User: What is the target, and where does the binder sit on it?

Model: It is an HTH asnC-type domain-containing protein from Alphaproteobacteria, possibly just one domain of it. A nanobody is modelled against a helical stretch from P56 to D68 and the neighbouring strand residues around C75 and L77.

User: The target sequence is: MELADRIGLSPTPCGRRVKRLEDEGVILGYAARIDPAALGQNISVLVSVRLARHGPEGTDQFLATIADRPEVTECLLVTGNIDFMLRVWVSDIEALGTFIRDVLQSIPAVAETTTMVILKQGAR

The starting nanobody is: QVQLVESGGALVQPGGSLRLSCAASGFTISNKYMRWYRQAPGKEREWVAGMLSGGSFTSYEDSVKGRFTISRDDARNTVYLQMNSLKPEDTAVYYCNVRIGKEYWGQGTQVTVSS

Here is the predicted structure of the unmutated complex.
């Protein structure tokens, strides 16, 4: 309803279609995409994280820490020899080093981290 | 200001069920790692469960796994802990927790499991 009004489309058919997708869980939400460089975050990396033998309390400590960090824009639970893949944005190489050492590697449950600097992002 | 208010604690019999609520204000829970802790008399506060992003990342302390379920209602800015198959050892004050720079705690709600 509101969307159709804002863009000049017929409100009834468009509004019913959007509402249905939301109710069915197909549309999970709406978000703006922001250029991180405009916020002073110039370096993007992927960080793989392997947790040590830890039980669920170690996972709790890890999740609580990364959820508090605005540098971490994505956190993926993955299969294989690592547990999580993080997307991280920082201002410079010094900030990256600080984040890896002081934030990630300081978590008792974290056994290993591997950082891959993203040189170019080609996909959407 | 960040505030957490727990409710729903009660006296229940072993095997019973109870649902705790944690109403949050001063922040939006949808992007936060929300946690439940408990503290039995004479013991240290212990972690029970945590949830990030609508259930995609949930974790439970081993003794409650399969019996307790953490959930959330983003519209009410509220986190829940559904407790089933309650045992006397679940008797404790239950606390809601979030970390936003520092740890924030509610006042706690008492759960007592006794015949």
């Amino acid at each position: 309803m509101e969307l159709a009004d804002r863009i000049g489309l017929s409100p009834t058919p468009c509004g019913r279609r959007v509402k249905r997708l939301e109710d069915e869980g197909v549309i999970l939400g709406y978000a703006a995409r922001i250029d991180p460089a405009a916020l002073g975050q110039n370096i993007s990396v992927l960080v793989s994280v392997r947790l040590a033998r830890h039980g669920p309390e170690g996972t709790d400590q890890f999740l609580a820490t990364i959820a508090d960090r605005p540098e971490v824009t994505e956190c993926l639970l993955v299969t294989g020899n690592i547990d999580f893949m993080l997307r991280v944005w920082v201002s410079d190489i010094e900030a990256l080093g600080t984040f890896i050492r002081d934030v990630l590697q300081s978590i008792p449950a974290v056994a290993e981290t591997t950082t891959m600097v993203i040189l170019k992002q080609g996909a959407r | 200001q960040v505030q957490l208010v727990e409710s729903g604690g009660a006296l229940v019999q072993p095997g019973g069920s109870l649902r705790l609520s944690c109403a949050a204000s001063g922040f939006t829970i949808s992007n936060k790692y929300m946690r439940w802790y408990r503290q039995a008399p004479g013991k240290e506060r212990e972690w029970v469960a945590g949830m990030l992003s609508g259930g995609s990342f949930t974790s439970y302390e081993d003794s409650v796994k399969g019996r307790f379920t953490i959930s959330r209602d983003d519209a009410r800015n509220t986190v829940y802990l559904q407790m089933n198959s309650l045992k006397p050892e679940d008797t404790a004050v239950y606390y809601c927790n979030v970390r936003i720079g520092k740890e924030y705690w509610g006042q706690g709600t008492q759960v007592t499991v006794s015949s």

How should I read the comparisons?

Model: All structures and effects come from computer predictions, not measurements. Numbering runs sequentially along each chain, with no antibody scheme. Each design is compared with the current lead, initially the starting nanobody.

User: The binder's R35 forms a salt bridge with target D60 and rests on A64, while its R99 pairs with target D68. Should I expect R35I with R99L to leave binding intact, or change it?

Model: Change it for the worse, by prediction, and the design has no reliable pose. Both replacements put hydrocarbon where a positive charge met an aspartate, so losing the salt bridges is the likely cause.

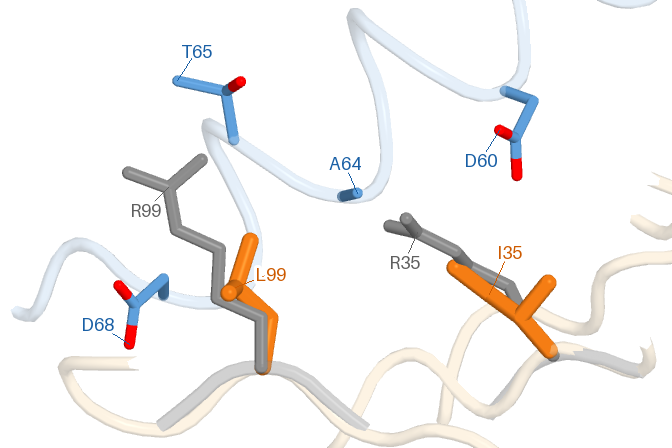
R35I and R99L overlaid on the earlier pose near D60, A64 and D68, with old side chains gray, new ones orange and target residues blue. Dashes in these pictures mark polar contacts in a single prediction; the description keeps to bonds found in a majority of the models.

User: Binder T58 in CDR2 has no steady contact, and R99 in CDR3 bridges to target D68. Which is predicted to bind more tightly, T58A with R99P or the current lead?

Model: The current lead. The variant cannot be placed with confidence. Proline removes the charge and restricts the backbone, either of which could unsettle CDR3, though T58A may contribute.

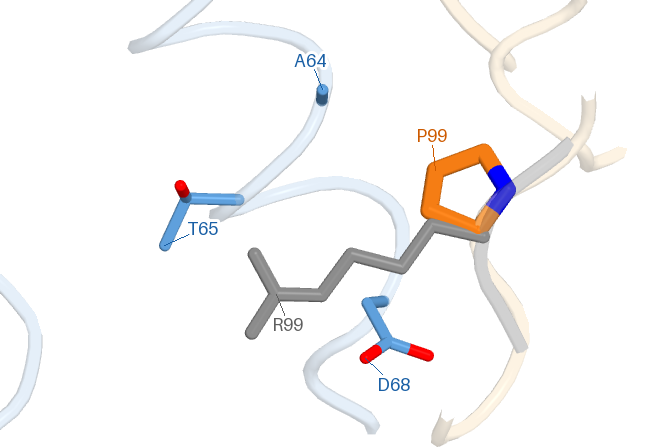
R99P overlaid on the earlier pose beside target A64, T65 and D68.

User: Binder Y33 in CDR1 hydrogen-bonds to target D60 and lies against D60, L63 and A64. Is Y33L, with R99H at the D68 salt bridge, predicted to be better, worse or the same?

Model: Worse, with an uncertain pose. Leucine has neither the ring nor the hydroxyl, and histidine is short and mostly neutral, so the hold on both aspartates probably suffers.

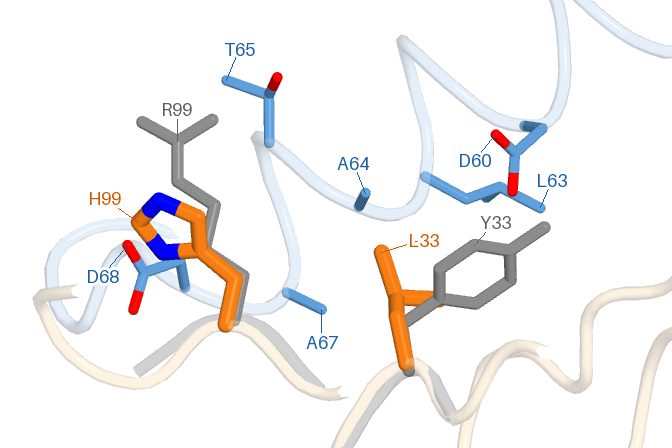
Y33L and R99H overlaid on the earlier pose near target D60, L63, A64 and D68.

User: Binder N31 only grazes target A67, and G54 makes no lasting contact. Should I expect N31R with G54N to change binding?

Model: Yes, predicted binding weakens, and no dependable pose emerges. The old contacts do not explain this, since neither position contributes much directly.

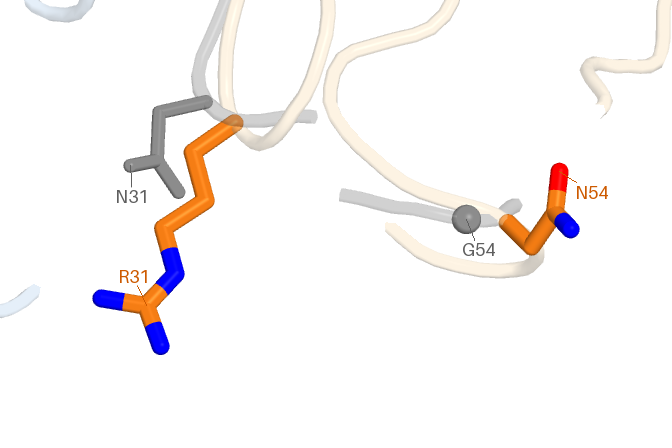
N31R and G54N overlaid on the earlier pose, with no target residue close enough to draw.

User: Binder F57 in CDR2 nestles against target L63, C75, L76, L77 and F84, and R35 pairs with D60. Which should bind more tightly, R35Q with F57P or the current lead?

Model: The prediction favors the current lead and leaves the variant's placement unclear. Glutamine cannot form a salt bridge, and proline probably covers the hydrophobic patch poorly. Either could account for the loss.

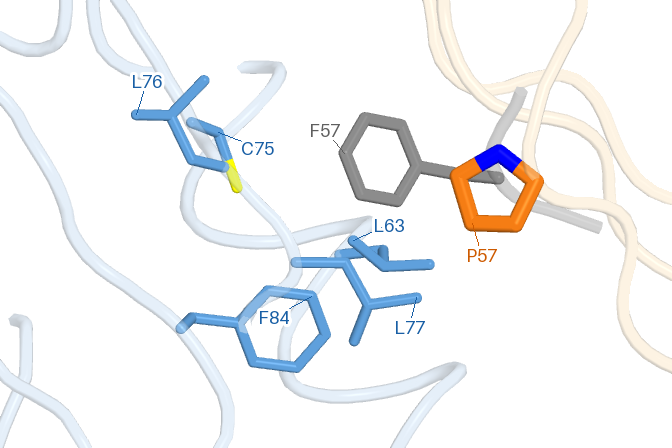
F57P overlaid on the earlier pose near target L63, C75, L76, L77 and F84.

User: Is Y33W with F57I predicted to be better, worse or the same? These replace the binder's rings on target D60 and on the patch around L77.

Model: Worse, again without a trustworthy pose. Both new residues can make hydrophobic contacts, so shape may matter: tryptophan is bulkier and lacks the hydroxyl, while isoleucine is branched instead of flat. The starting nanobody remains the lead.

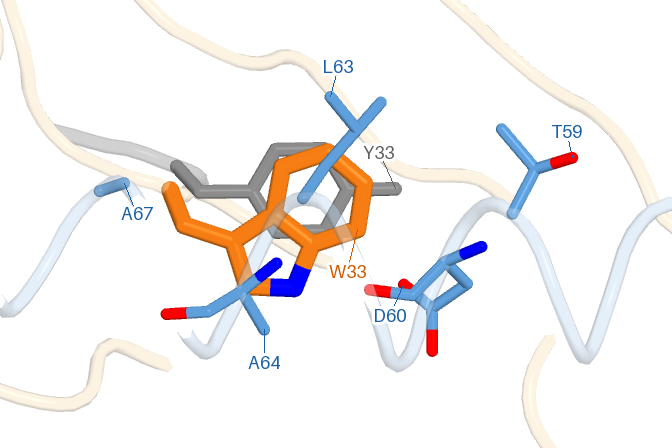
Y33W overlaid on the earlier pose beside target D60, L63 and A64.

User: Binder S53 in CDR2 has no steady contact, and R99 pairs with target D68. Should I expect S53M with R99K to leave binding intact, or change it?

Model: Change it for the better, in the prediction. K99 keeps the salt bridge to D68, while M53 makes no lasting contact. Lysine supplies the positive charge that leucine, proline and histidine largely or wholly lack, which may be why it is tolerated. The contacts do not reveal which replacement brings the gain. Both carry forward in the new lead.

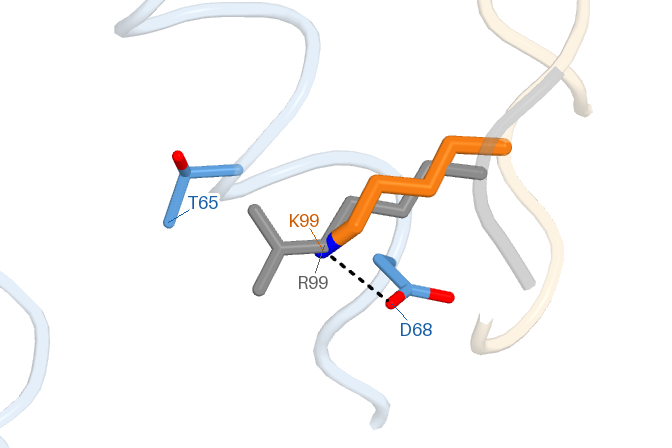
R99K beside target T65 and D68.

User: Binder I29, G54 and T58 all lack steady target contacts. Which is predicted to bind more tightly, the design with I29F, G54Q and T58A or the current lead?

Model: The current lead, by a wide margin, and the variant has no reliable pose. No lost contact explains it. A larger residue at 29 might disturb the CDR1 loop, but that is conjecture.

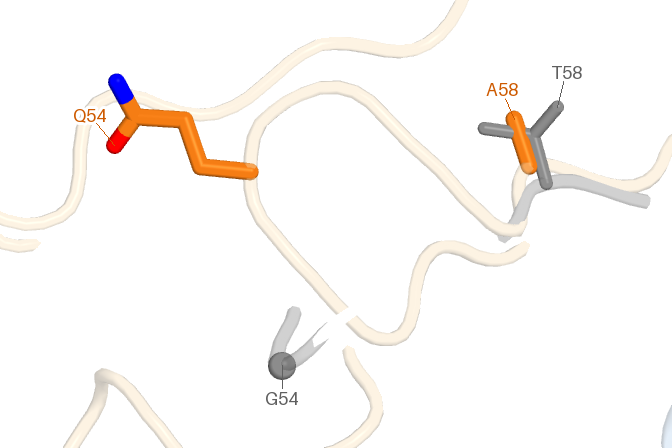
T58A and G54Q overlaid on the earlier pose, with no target residue close enough to draw.

User: Binder G101 in CDR3 hydrogen-bonds through its backbone to target D68, while S56 has no steady partner. Is S56L with G101R predicted to be better, worse or the same?

Model: Much worse, and its placement is uncertain. Arginine near an aspartate sounds attractive, but glycine may permit a backbone shape or close approach that a side chain hinders. S56L could also be responsible.

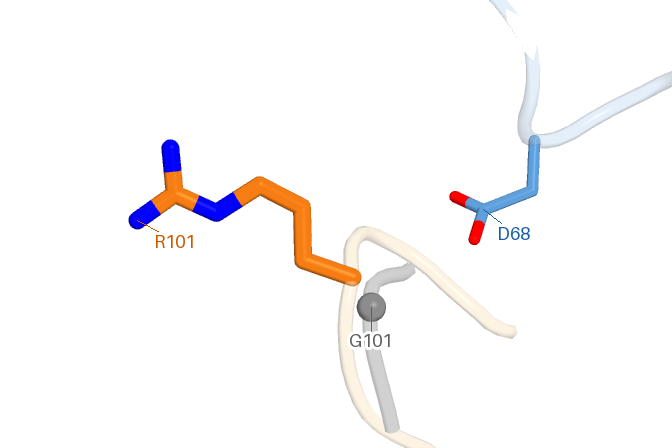
G101R beside target D68.

User: In the current lead, binder F57 touches target L63, L77 and F84, and K99 pairs with D68. Should I expect F57V with K99H to change binding?

Model: Yes, the prediction is far worse, with no convincing pose. Valine probably reaches too little of the hydrophobic patch, and histidine is an unreliable source of positive charge.

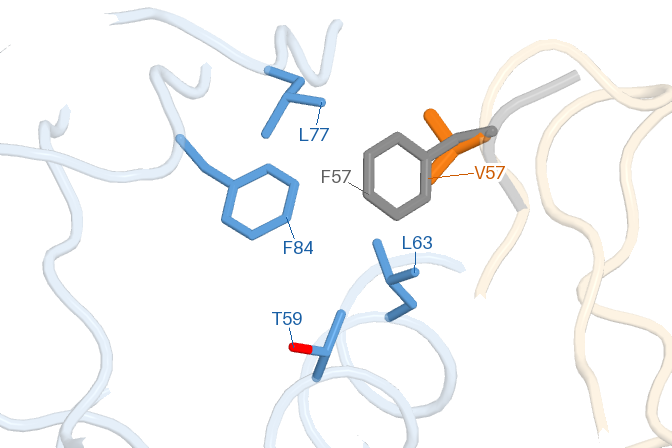
F57V overlaid on the earlier pose near target L63, L77 and F84.

User: Binder Y33 and R35 both engage target D60, and F57 covers the L77 patch. Which should bind more tightly, the design with Y33F, R35N and F57W or the current lead?

Model: The current lead is predicted to be far ahead, and the variant's pose is unresolved. D60 loses both a hydroxyl and a positive partner, a plausible cause. Tryptophan may also fit the patch poorly.

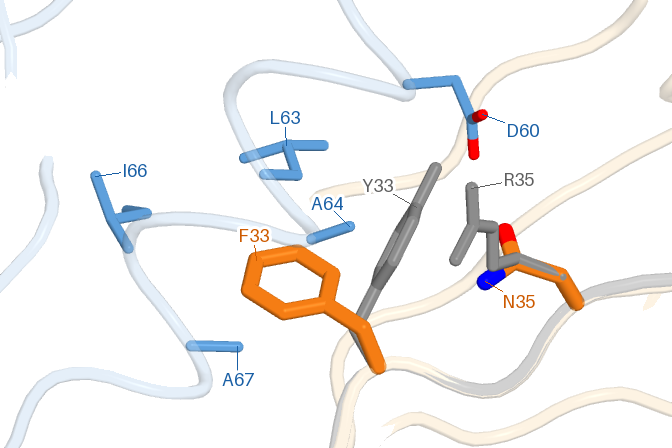
Y33F and R35N overlaid on the earlier pose near target D60, L63 and A64.

User: Suppose R35 stays. Is Y33F with F57Q, at those same D60 and L77 contacts, predicted to be better, worse or the same?

Model: Far worse, with no dependable pose. Phenylalanine cannot make Y33's hydrogen bond, and glutamine brings a polar amide to a greasy surface. Because they change together, this does not establish that the hydroxyl is essential.

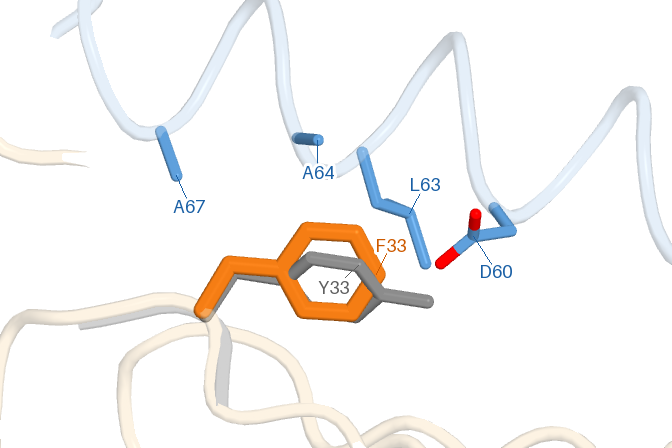
Y33F overlaid on the earlier pose beside target D60, L63 and A64.

User: Should I expect R35H with G101R to leave binding intact? They replace the binder's salt bridge partner for target D60 and its backbone contact with D68.

Model: No, predicted binding falls sharply, and the design cannot be placed reliably. Histidine, like isoleucine, glutamine and asparagine before it, lacks arginine's reach and steady charge. G101R may add strain in CDR3. The lead is unchanged.

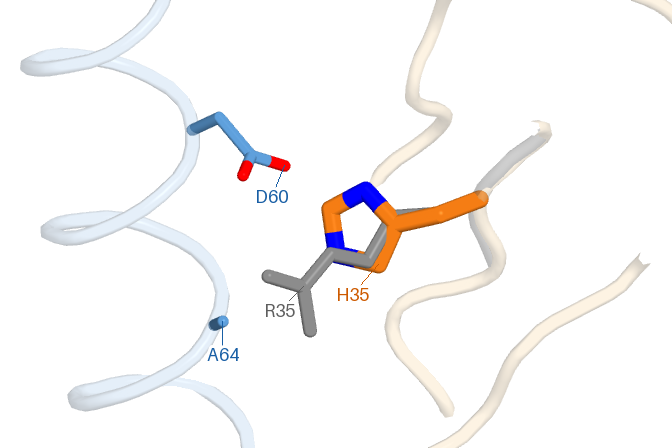
R35H overlaid on the earlier pose beside target D60 and A64.

User: In CDR2, binder G54 and S56 have no steady contacts, and S59 just brushes target P56 and T59. Which is predicted to bind more tightly, the design with G54Q, S56G and S59V or the current lead?

Model: The variant, which becomes the lead with all three replacements. V59 now sits against target P56 and T59, Q54 lightly touches T73, E74 and C75, and G56 has no steady contact. Valine's methyl groups suit the proline ring and threonine methyl, a plausible source of the gain, though its effect is not isolated. G54Q was also in a design that fared far worse, so its companions evidently matter.

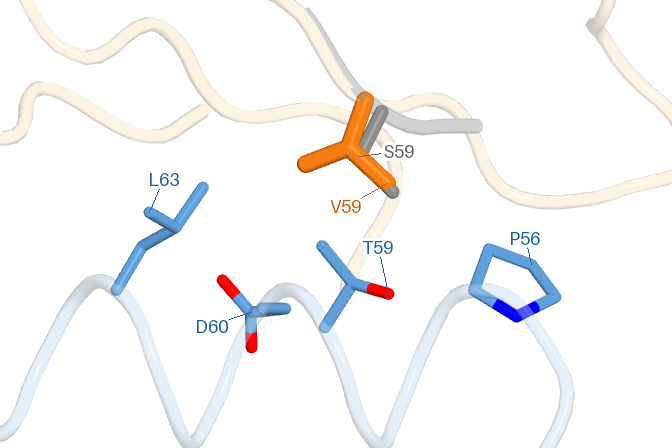
S59V beside target P56, T59, D60 and L63.

User: Neither binder T58 nor K102 holds a steady target contact. Is T58A with K102E predicted to be better, worse or the same?

Model: Better, and both carry forward in the new lead. Neither A58 nor E102 gains a steady contact, so the contacts leave the improvement unexplained. T58A appeared in two losing designs, a reminder that a group's result is no verdict on each member.

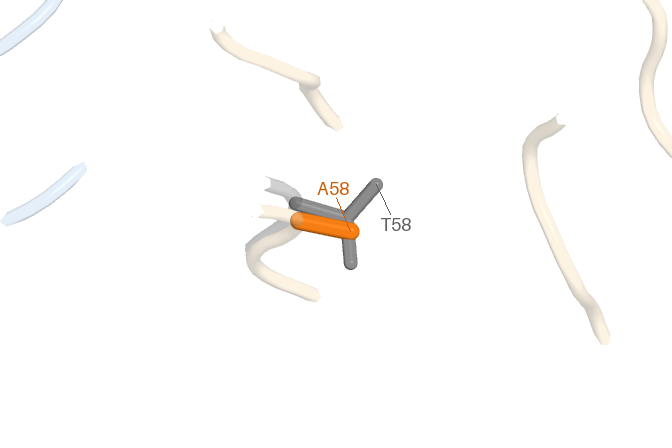
T58A, with no target residue close enough to draw.

User: Binder L52 rests on target C75, I100 grazes D68, and G101 makes its backbone hydrogen bond to D68. Should I expect L52V, I100R and G101S together to change binding?

Model: Yes, much for the worse in the prediction. V52 contacts L63 instead of C75, and R100 and S101 only skim D68. The backbone hydrogen bond is gone, and the arginine gains no salt bridge. This fits the idea that position 101 needs glycine's flexibility or small size, though the shift at 52 may matter too.

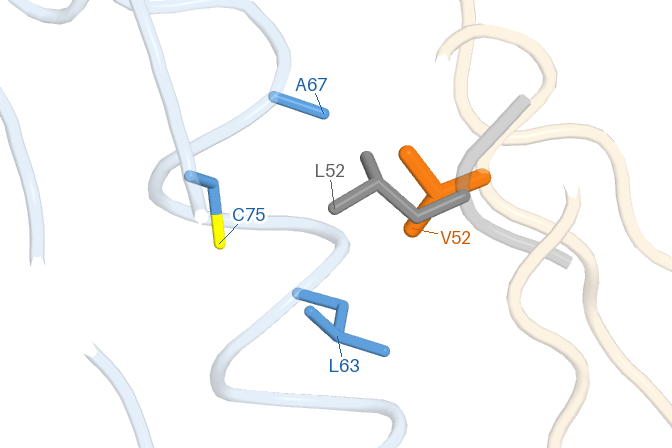
L52V near target L63, A67 and C75.

User: Which design is best overall?

Model: The lead carrying S53M, G54Q, S56G, T58A, S59V, R99K and K102E. It is predicted to bind far better than the start, with moderate confidence in the modelled interface.

Its sequence is: QVQLVESGGALVQPGGSLRLSCAASGFTISNKYMRWYRQAPGKEREWVAGMLMQGGFAVYEDSVKGRFTISRDDARNTVYLQMNSLKPEDTAVYYCNVKIGEEYWGQGTQVTVSS

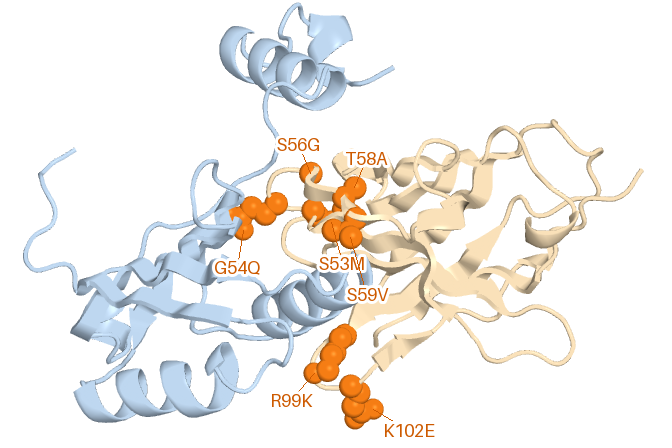
The final complex, with the target pale blue, the binder pale orange and side chains that differ from the start as orange spheres.

User: What does this target want from a binder?

Model: The predictions favor partners for its two aspartates, flanked by hydrophobic contacts. Target D60 takes a salt bridge from binder R35 and hydrogen bonds from Y33 and framework W47, whose rings also lie along the helix. Target D68 takes a long positive side chain at binder position 99, lysine in the best design, and a backbone hydrogen bond from G101.

Around these, the predictions favor binder F57 on target L77, L52 on C75, and a small hydrophobic residue such as V59 on P56 and T59. Binder D62 also touches P56, while E61 lies near target E57, a possible repulsion that remains untested.

They disfavor designs that lose the charge at binder position 35 or 99, replace Y33 or F57 even with another aromatic, or add a side chain at 101. Every replacement came with others, so these preferences are inferred from recurring patterns.